The target is a DUF3558 domain-containing protein from Nocardiopsis, and the sequence shown may be just one domain of it.

Target: MRGPGWAATAAAVVLVGGCSGEVELADRDSIDQFGVPALDLDAEHPCDLVPDATAVELGILHEDGSGSAQSDGNCYFTNRVDASVDVRVDRFDEDLATESAVAATVSAAFSGAEGREFASVEGYPGFTTAFPDSCDLLVATSDEHELFVQVSADDACDTAVEVARTVIANSPES

Starting nanobody (VHH): QVQLQESGGGLVQAGGSLRLSCAASGNTYGFFNVGWYRQAPGKEREFVAAISSRGSTEYADSVKGRFTISRDNAKNTVYLQMNSLKPEDTAVYYCASGALRYWGQGTQVTVSS

The two are predicted to dock like this:
Amino acid sequence: MRGPGWAATAAAVVLVGGCSGEVELADRDSIDQFGVPALDLDAEHPCDLVPDATAVELGILHEDGSGSAQSDGNCYFTNRVDASVDVRVDRFDEDLATESAVAATVSAAFSGAEGREFASVEGYPGFTTAFPDSCDLLVATSDEHELFVQVSADDACDTAVEVARTVIANSPES
Amino acid sequence: QVQLQESGGGLVQAGGSLRLSCAASGNTYGFFNVGWYRQAPGKEREFVAAISSRGSTEYADSVKGRFTISRDNAKNTVYLQMNSLKPEDTAVYYCASGALRYWGQGTQVTVSS
């Protein structure tokens, strides 16, 4: 299985066997193609996406429940020591109108940009962009919406994924 | 969304300096990570420098010691100070943010010998 021959034979068979009805990951443009339901994210109240008690447990909010603020569609959290998080829901049709959030997210994930890595969060397609002390995460949650999470912290990408999991768990299906 | 606009490009002699600005507008509640990239004619876009929301910086090896990235969060602006410019620095310079989802239109830098 390590040799290029099996990977080429089985992977060539697998890649050739990418049957006419199956869409390659990099070409997907609909949330349905990931086997998950579209979510109804609350873009108007982004701080409700992460309940305060959960934010304290994640280490992104001060234990007294202070350190969150909403501005202009973002929710900002901080523990006032070594972590801060921004959460936002981007509505895709407001900017350009012609491309699904899924297609845009997948295309960006496979663009080859430095520090960028495809990420699956609870089956939803996304990507991380890592920096030395921070991480950006984008996740398509429907054909129209992307969840954006930016973390400044140690282990920032792990934290970003955990925040996104929380948002997904609190979001109703559309 | 976030909109980005580069400025500060131009023509400069080798050994000279330029300062590029990347101004953000729209939904910019301000702790975004920002990167600078450049693309020379006939080449792929390449990383130049990045600055995190907390001010940590990273540089491509080809620009270390010559370029300095900085930010002014009150103005939602990131700067690239480019010193000791060489002809090989000639390119269109782009800023990017939002997990490299948002890109500016670019500003031309031309370094003559």
């Amino acid at each position: 299985m390590r040799g290029p021959g099996w990977a080429a034979t089985a992977a060539a068979v697998v890649l050739v066997g990418g049957c006419s009805g199956e869409v390659e990951l990099a070409d997907r443009d609909s949330i349905d193609q990931f086997g998950v339901p579209a979510l109804d994210l609350d873009a108007e109240h982004p701080c409700d996406l992460v309940p305060d008690a959960t934010a304290v447990e994640l280490g992104i909010l001060h234990e007294d429940g202070s350190g969150s603020a909403q501005s202009d569609g973002n929710c900002y959290f901080t523990n006032r020591v070594d972590a801060s998080v921004d959460v936002r829901v981007d509505r895709f049709d407001e900017d350009l109108a012609t491309e699904s959030a899924v297609a845009a997210t997948v295309s960006a994930a496979f663009s080859g940009a430095e520090g960028r890595e495809f990420a699956s969060v609870e089956g939803y397609p996304g990507f991380t962009t890592a920096f030395p002390d921070s991480c950006d995460l984008l996740v398509a949650t429907s054909d129209e919406h992307e969840l954006f999470v930016q973390v400044s912290a140690d282990d920032a990408c792990d934290t970003a994924v955990e925040v996104a999991r929380t948002v997904i768990a609190n979001s109703p299906e559309s | 969304q976030v909109q980005l606009q580069e400025s500060g490009g131009g023509l400069v002699q080798a050994g000279g300096s330029l300062r590029l600005s990347c101004a953000a507008s729209g939904n910019t509640y301000g702790f975004f990570n920002v990167g600078w990239y450049r693309q020379a004619p006939g080449k792929e876009r390449e990383f130049v420098a990045a600055i995190s929301s907390r001010g940590s910086t990273e540089y491509a090896d080809s620009v270390k010691g010559r370029f300095t990235i900085s930010r002014d969060n009150a103005k939602n602006t990131v700067y690239l100070q480019m010193n000791s410019l060489k002809p090989e620095d000639t390119a269109v310079y782009y800023c990017a943010s939002g997990a490299l989802r948002y890109w500016g239109q670019g500003t031309q830098v031309t370094v003559s010998s």

The site is mostly β-strand, with adjoining loops and helical residues A104 and A108. Along the target's strands, hydrophobic F127, F131, L138 and F148 mingle with charged R116, D136 and E146, while its loops contribute E114, P132 and D133. All structures and binding effects here come from computation, not experiment.

Residues are numbered sequentially along each chain, not by an antibody scheme. Mutations are always in the binder, and each variant is compared with the reference, the best design so far. The first reference is the starting nanobody, whose position on the target is uncertain.

## Variant 1: N27T+N33T

The predicted effect of N27T+N33T, both in CDR1, is negative. Threonine remains polar but replaces each amide with a shorter, β-branched side chain. Neither design docks reliably, so contacts cannot explain the loss or assign it to one mutation.

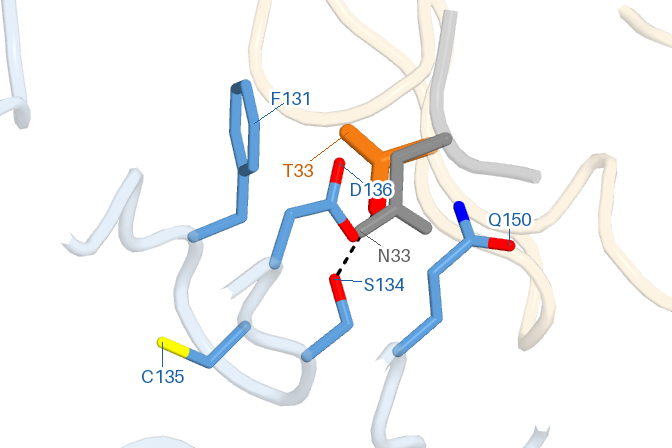
N33T near target F131, S134 and D136, with the old side chain gray, the new one orange and target residues blue. Each close-up shows one of several predicted models, with close polar atoms joined by dashes; the discussion ignores those that don't recur across predictions.

## Variant 2: G98P

G98P, in CDR3, has an essentially neutral predicted effect. Proline restricts the backbone and removes its NH donor, but the binder's placement remains unresolved. The starting design stays the reference.

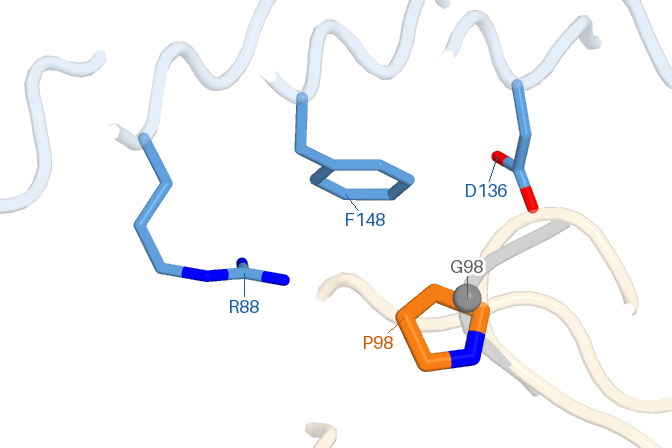
G98P with target R88, D136 and F148.

## Variant 3: S56V

For S56V in CDR2, the predicted effect is negative. Valine gives up a hydrogen-bonding hydroxyl for a hydrophobic branch, though without a trustworthy pose we cannot tie this to any target partner.

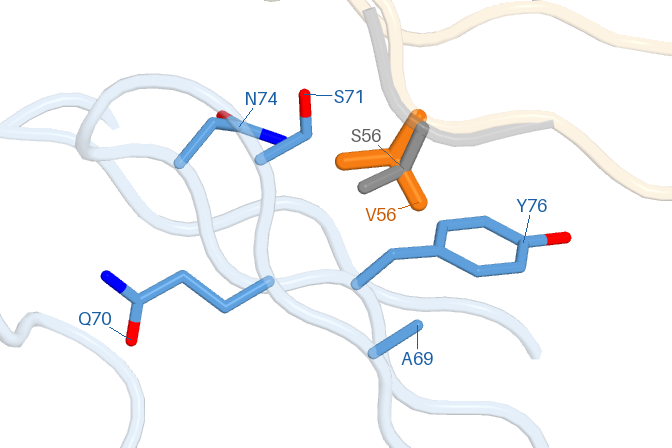
S56V near target S71, N74 and Y76, with the old binder laid onto the new pose.

## Variant 4: N33G

N33G has a negative predicted effect. It removes this CDR1 side chain and frees the backbone. Docking is still uncertain, but both variants lacking the binder's N33 have fared worse, hinting that the amide is useful.

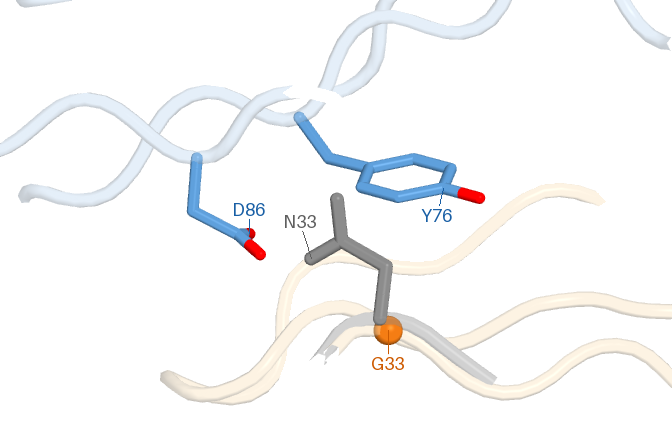
N33G near target Y76 and D86, with the old binder laid onto the new pose.

## Variant 5: S56D+Y102F

Together, S56D+Y102F give a negative predicted effect. One adds a negative charge to CDR2, and the other removes a hydroxyl from a CDR3 ring. No dependable contacts show which matters.

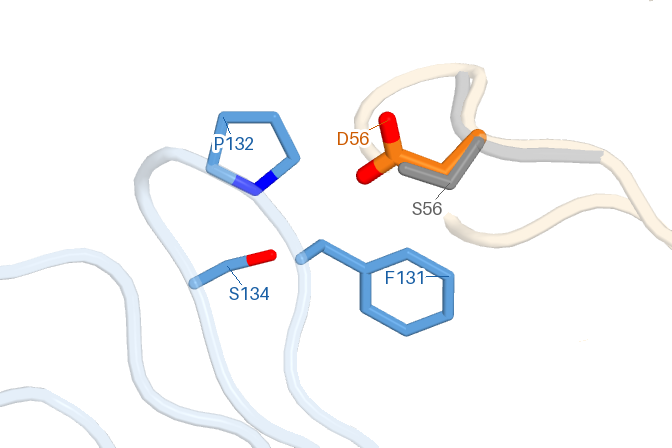
S56D near target F131, P132 and S134, with the old binder laid onto the new pose.

## Variant 6: R101I

With R101I in CDR3, the predicted effect is negative. Isoleucine has neither arginine's reach nor its charge. Either could matter, but the pose is too uncertain to tell.

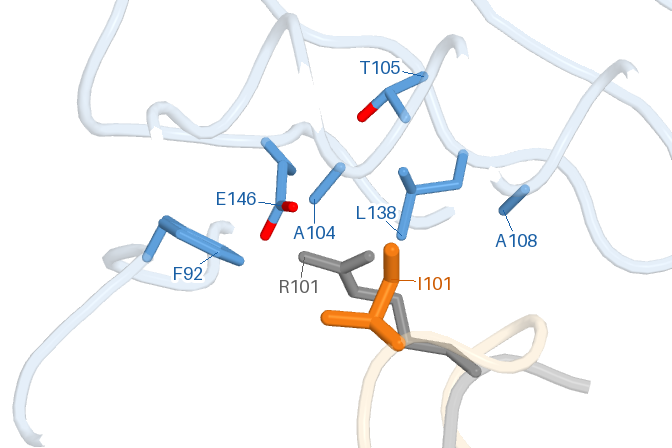
R101I with target A104, A108, L138 and E146.

## Variant 7: F31S

The predicted effect of F31S, in CDR1, is positive. The binder now takes a defined position, where its S31 only grazes target D86 and Q150. Such light contact suggests that the benefit comes from removing a bulky ring that suited this polar patch poorly. This variant becomes the reference.

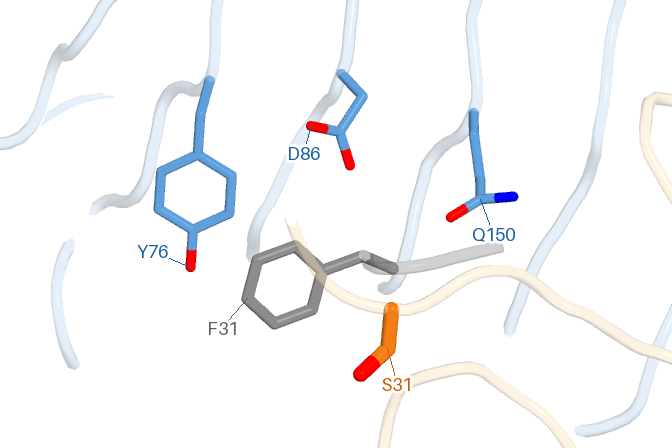
F31S with target Y76, D86 and Q150.

## Variant 8: S52R

S52R, in CDR2, has a strongly negative predicted effect. In the reference, the binder's S52 hydrogen-bonds to target D133, whereas with arginine the whole pose becomes unreliable. A positive charge beside an aspartate looks attractive, but arginine is probably too long for the space that serine fills.

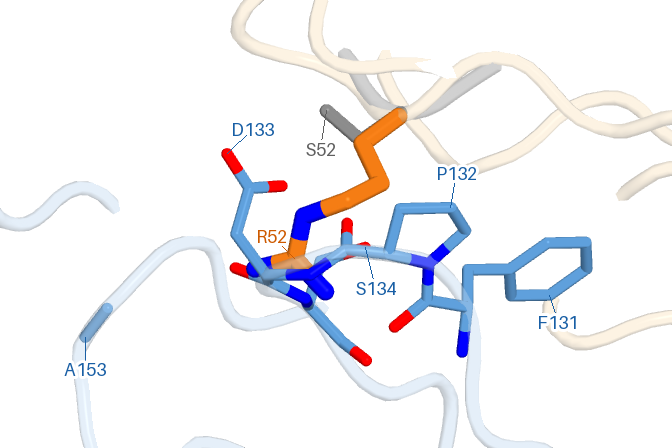
S52R near target P132, D133 and S134, with the variant laid onto the earlier design's pose.

## Variant 9: A99G+L100F

For the CDR3 pair A99G+L100F, the predicted effect is positive. The binder's A99 rested against target F127, L138 and F148, with a backbone hydrogen bond to D136. Its replacement, G99, only brushes target D136 and F148. The binder's L100 lay against target R116, and F100 now makes a backbone hydrogen bond to that residue.

The pose shifts as well. Binder G98 gains a backbone hydrogen bond to target D136, and binder W103 meets target A113. Binder N27, Y29 and A50 lose contacts with target D72, Y76 and F131, respectively. Glycine's flexibility may help CDR3 present its backbone, but the two mutations cannot be credited separately. Both enter the reference.

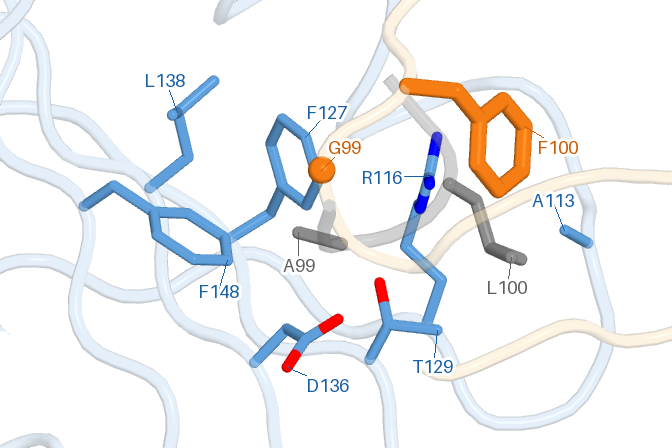
A99G+L100F with target R116, F127, D136, L138 and F148.

## Variant 10: S52K+Y102L

S52K+Y102L produces a strongly negative predicted effect. The reference has CDR2's S52 hydrogen-bonded to target D133 and CDR3's Y102 against target A104, while the variant has no clear docking position. Lysine may crowd the site as arginine seemed to, although a contribution from Y102L cannot be excluded.

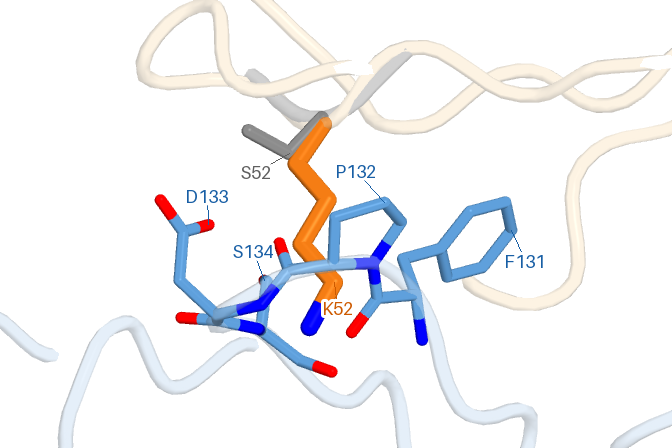
S52K near target P132, D133 and S134, with the variant laid onto the earlier design's pose.

## Variant 11: V34A+I51N

The predicted effect is negative for V34A+I51N. Binder V34 (CDR1) and I51 (CDR2) make only glancing contact with target F131, yet replacing them leaves the pose uncertain. These positions usually face a nanobody's core, so shrinking one and making the other polar may weaken support for the loops.

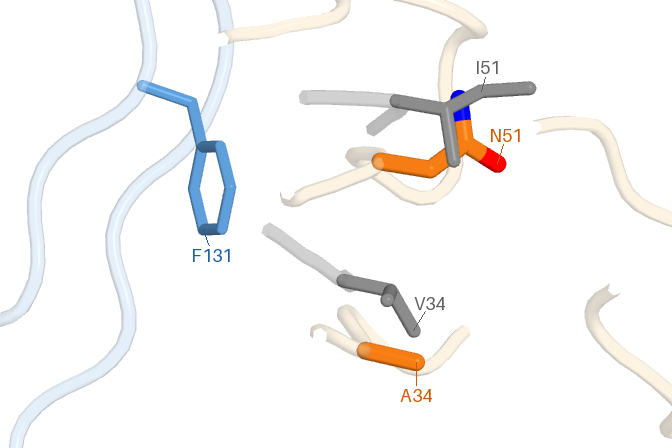
V34A+I51N with target F131.

## Variant 12: Y102S

Y102S, in CDR3, has a strongly positive predicted effect. Tyrosine leaned on target A104, whereas serine has no lasting partner. Binder R101 also leaves target A104, and binder W103 leaves target A113.

The gains lie elsewhere: binder Y29 meets target S71, binder A50 returns to target F131, and binder S53 hydrogen-bonds to target S152. A plausible reading is that the large ring kept the other loops from settling, so a contact can cost more than it provides. Y102S is carried into the reference.

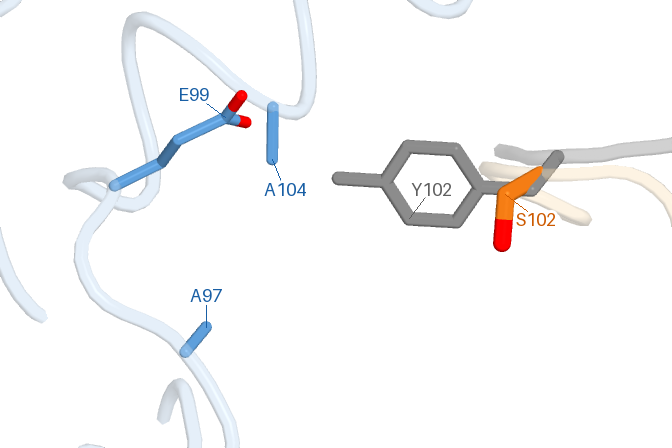
Y102S with target A97, E99 and A104.

## Variant 13: S53W+R54L

In CDR2, S53W+R54L gives a negative predicted effect. Tryptophan lies against target S84, Q150 and S152 but loses serine's hydrogen bond to S152. Leucine keeps arginine's packing against target D133 and S152 but loses its hydrogen bond to the S152 backbone. Binder Y29 also parts from target S71 and N74. Extra hydrophobic surface seems a poor exchange for hydrogen bonds on this polar patch, though neither mutation is tested alone.

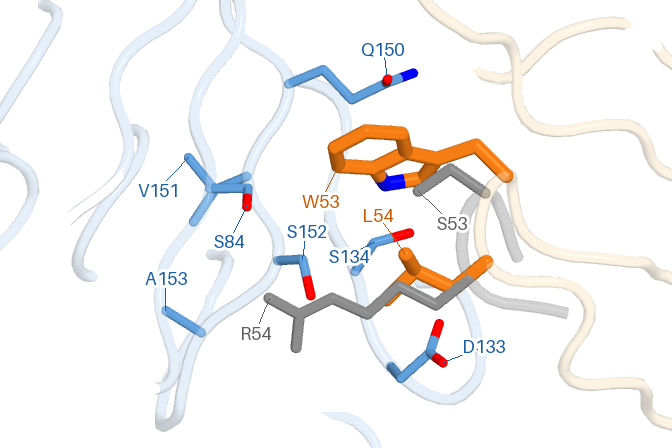
S53W+R54L with target S84, D133, Q150 and S152.

## Variant 14: E58Y

For E58Y in CDR2, the predicted effect is strongly negative. Glutamate sat against target P132, near the like charge of target E114. Tyrosine removes that repulsion, keeps the P132 contact and hydrogen-bonds to the backbone of target A130.

Elsewhere, binder Q1 meets target F92, and binder R54 forms a salt bridge with target D86 but leaves D133. Binder S56 loses target P132, and binder Y29 loses target N74. The ring may disturb how CDR2 sits, but the contacts do not readily explain so large a loss.

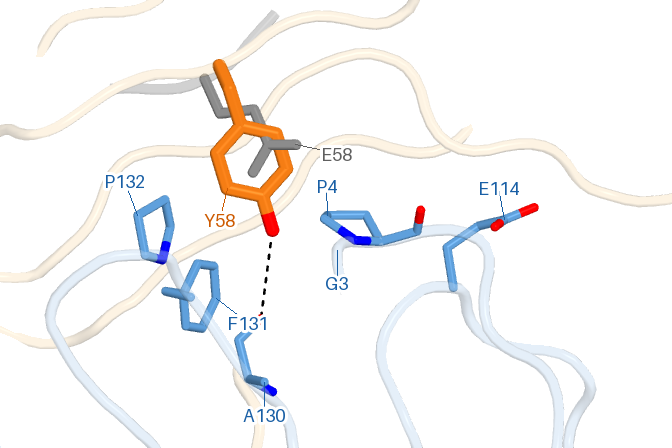
E58Y with target E114, A130, F131 and P132.

## Variant 15: N33R

N33R, in CDR1, brings a strongly negative predicted effect. Asparagine nestled against target F131 and D136, hydrogen-bonding to S134 and D136. Arginine keeps the F131 and S134 interactions, forms a salt bridge with D136, and adds packing and a backbone hydrogen bond with target Q150.

However, the pose moves. Binder F32 gains target F148 and binder F47 gains target E114 and F131, while binder Y29 loses target S71 and N74, and binder Y37 loses its hydrogen bond to the backbone of target E114. Alongside the threonine and glycine variants, this suggests that the position needs asparagine's particular length and hydrogen-bonding pattern.

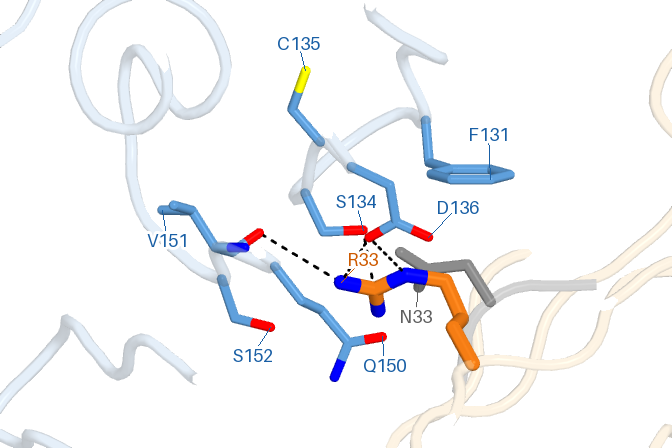
N33R with target F131, S134, D136 and Q150.

## Variant 16: T28N

The predicted effect of T28N, in CDR1, is about neutral. Threonine had no consistent partner, and the new residue makes a backbone hydrogen bond to target N74. Binder R54 meanwhile loses its packing against target D133, which may offset the gain. The reference is unchanged.

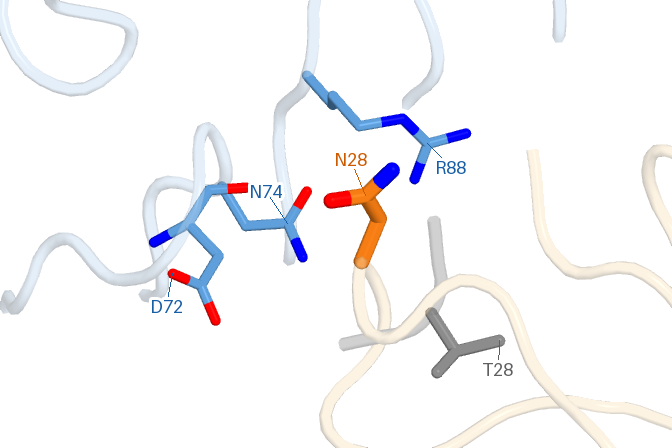
T28N with target D72, N74 and R88.

## The resulting design

Variant 12 is the best overall, carrying F31S+A99G+L100F+Y102S. It has a confidently modelled interface and a strongly positive predicted effect relative to the start.

Final sequence: QVQLQESGGGLVQAGGSLRLSCAASGNTYGSFNVGWYRQAPGKEREFVAAISSRGSTEYADSVKGRFTISRDNAKNTVYLQMNSLKPEDTAVYYCASGGFRSWGQGTQVTVSS

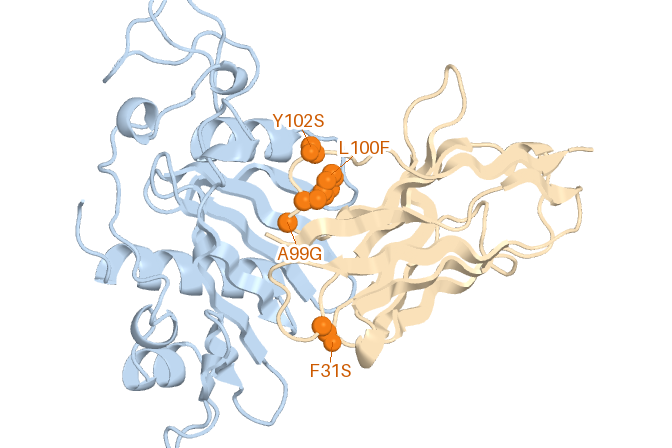
The whole final complex, with the target pale blue, the binder pale orange and side chains that differ from the start as orange spheres.

## What this target wants

The predictions favor compact polar side chains around the target's P132 to D136 stretch. Binder N33 hydrogen-bonds to target S134 and D136, and binder S52 and S56 to target D133. Binder S53 and R54 add hydrogen bonds to target S152.

In CDR3, the favored arrangement places the G98 backbone against target R116, T129 and D136, with flexible G99 and aromatic F100 alongside. The binder's F100 covers target A113 and R116. Its long, positive R101 lies over target A108 and L138 and forms a salt bridge with E146. Further aromatic contacts, untested by mutation, come from binder Y29 on target S71, N74, Y76 and D86, and from framework Y37 and F47 on target E114.

The predictions also favor serine over the original rings at binder positions 31 and 102, and keeping hydrophobic V34 and I51. They argue against long cations at 33 or 52, tyrosine at 58, and bulky hydrophobic residues at 53 and 54 together. A new salt bridge or relieved repulsion appears to be worth little here if the surrounding loops lose their fit.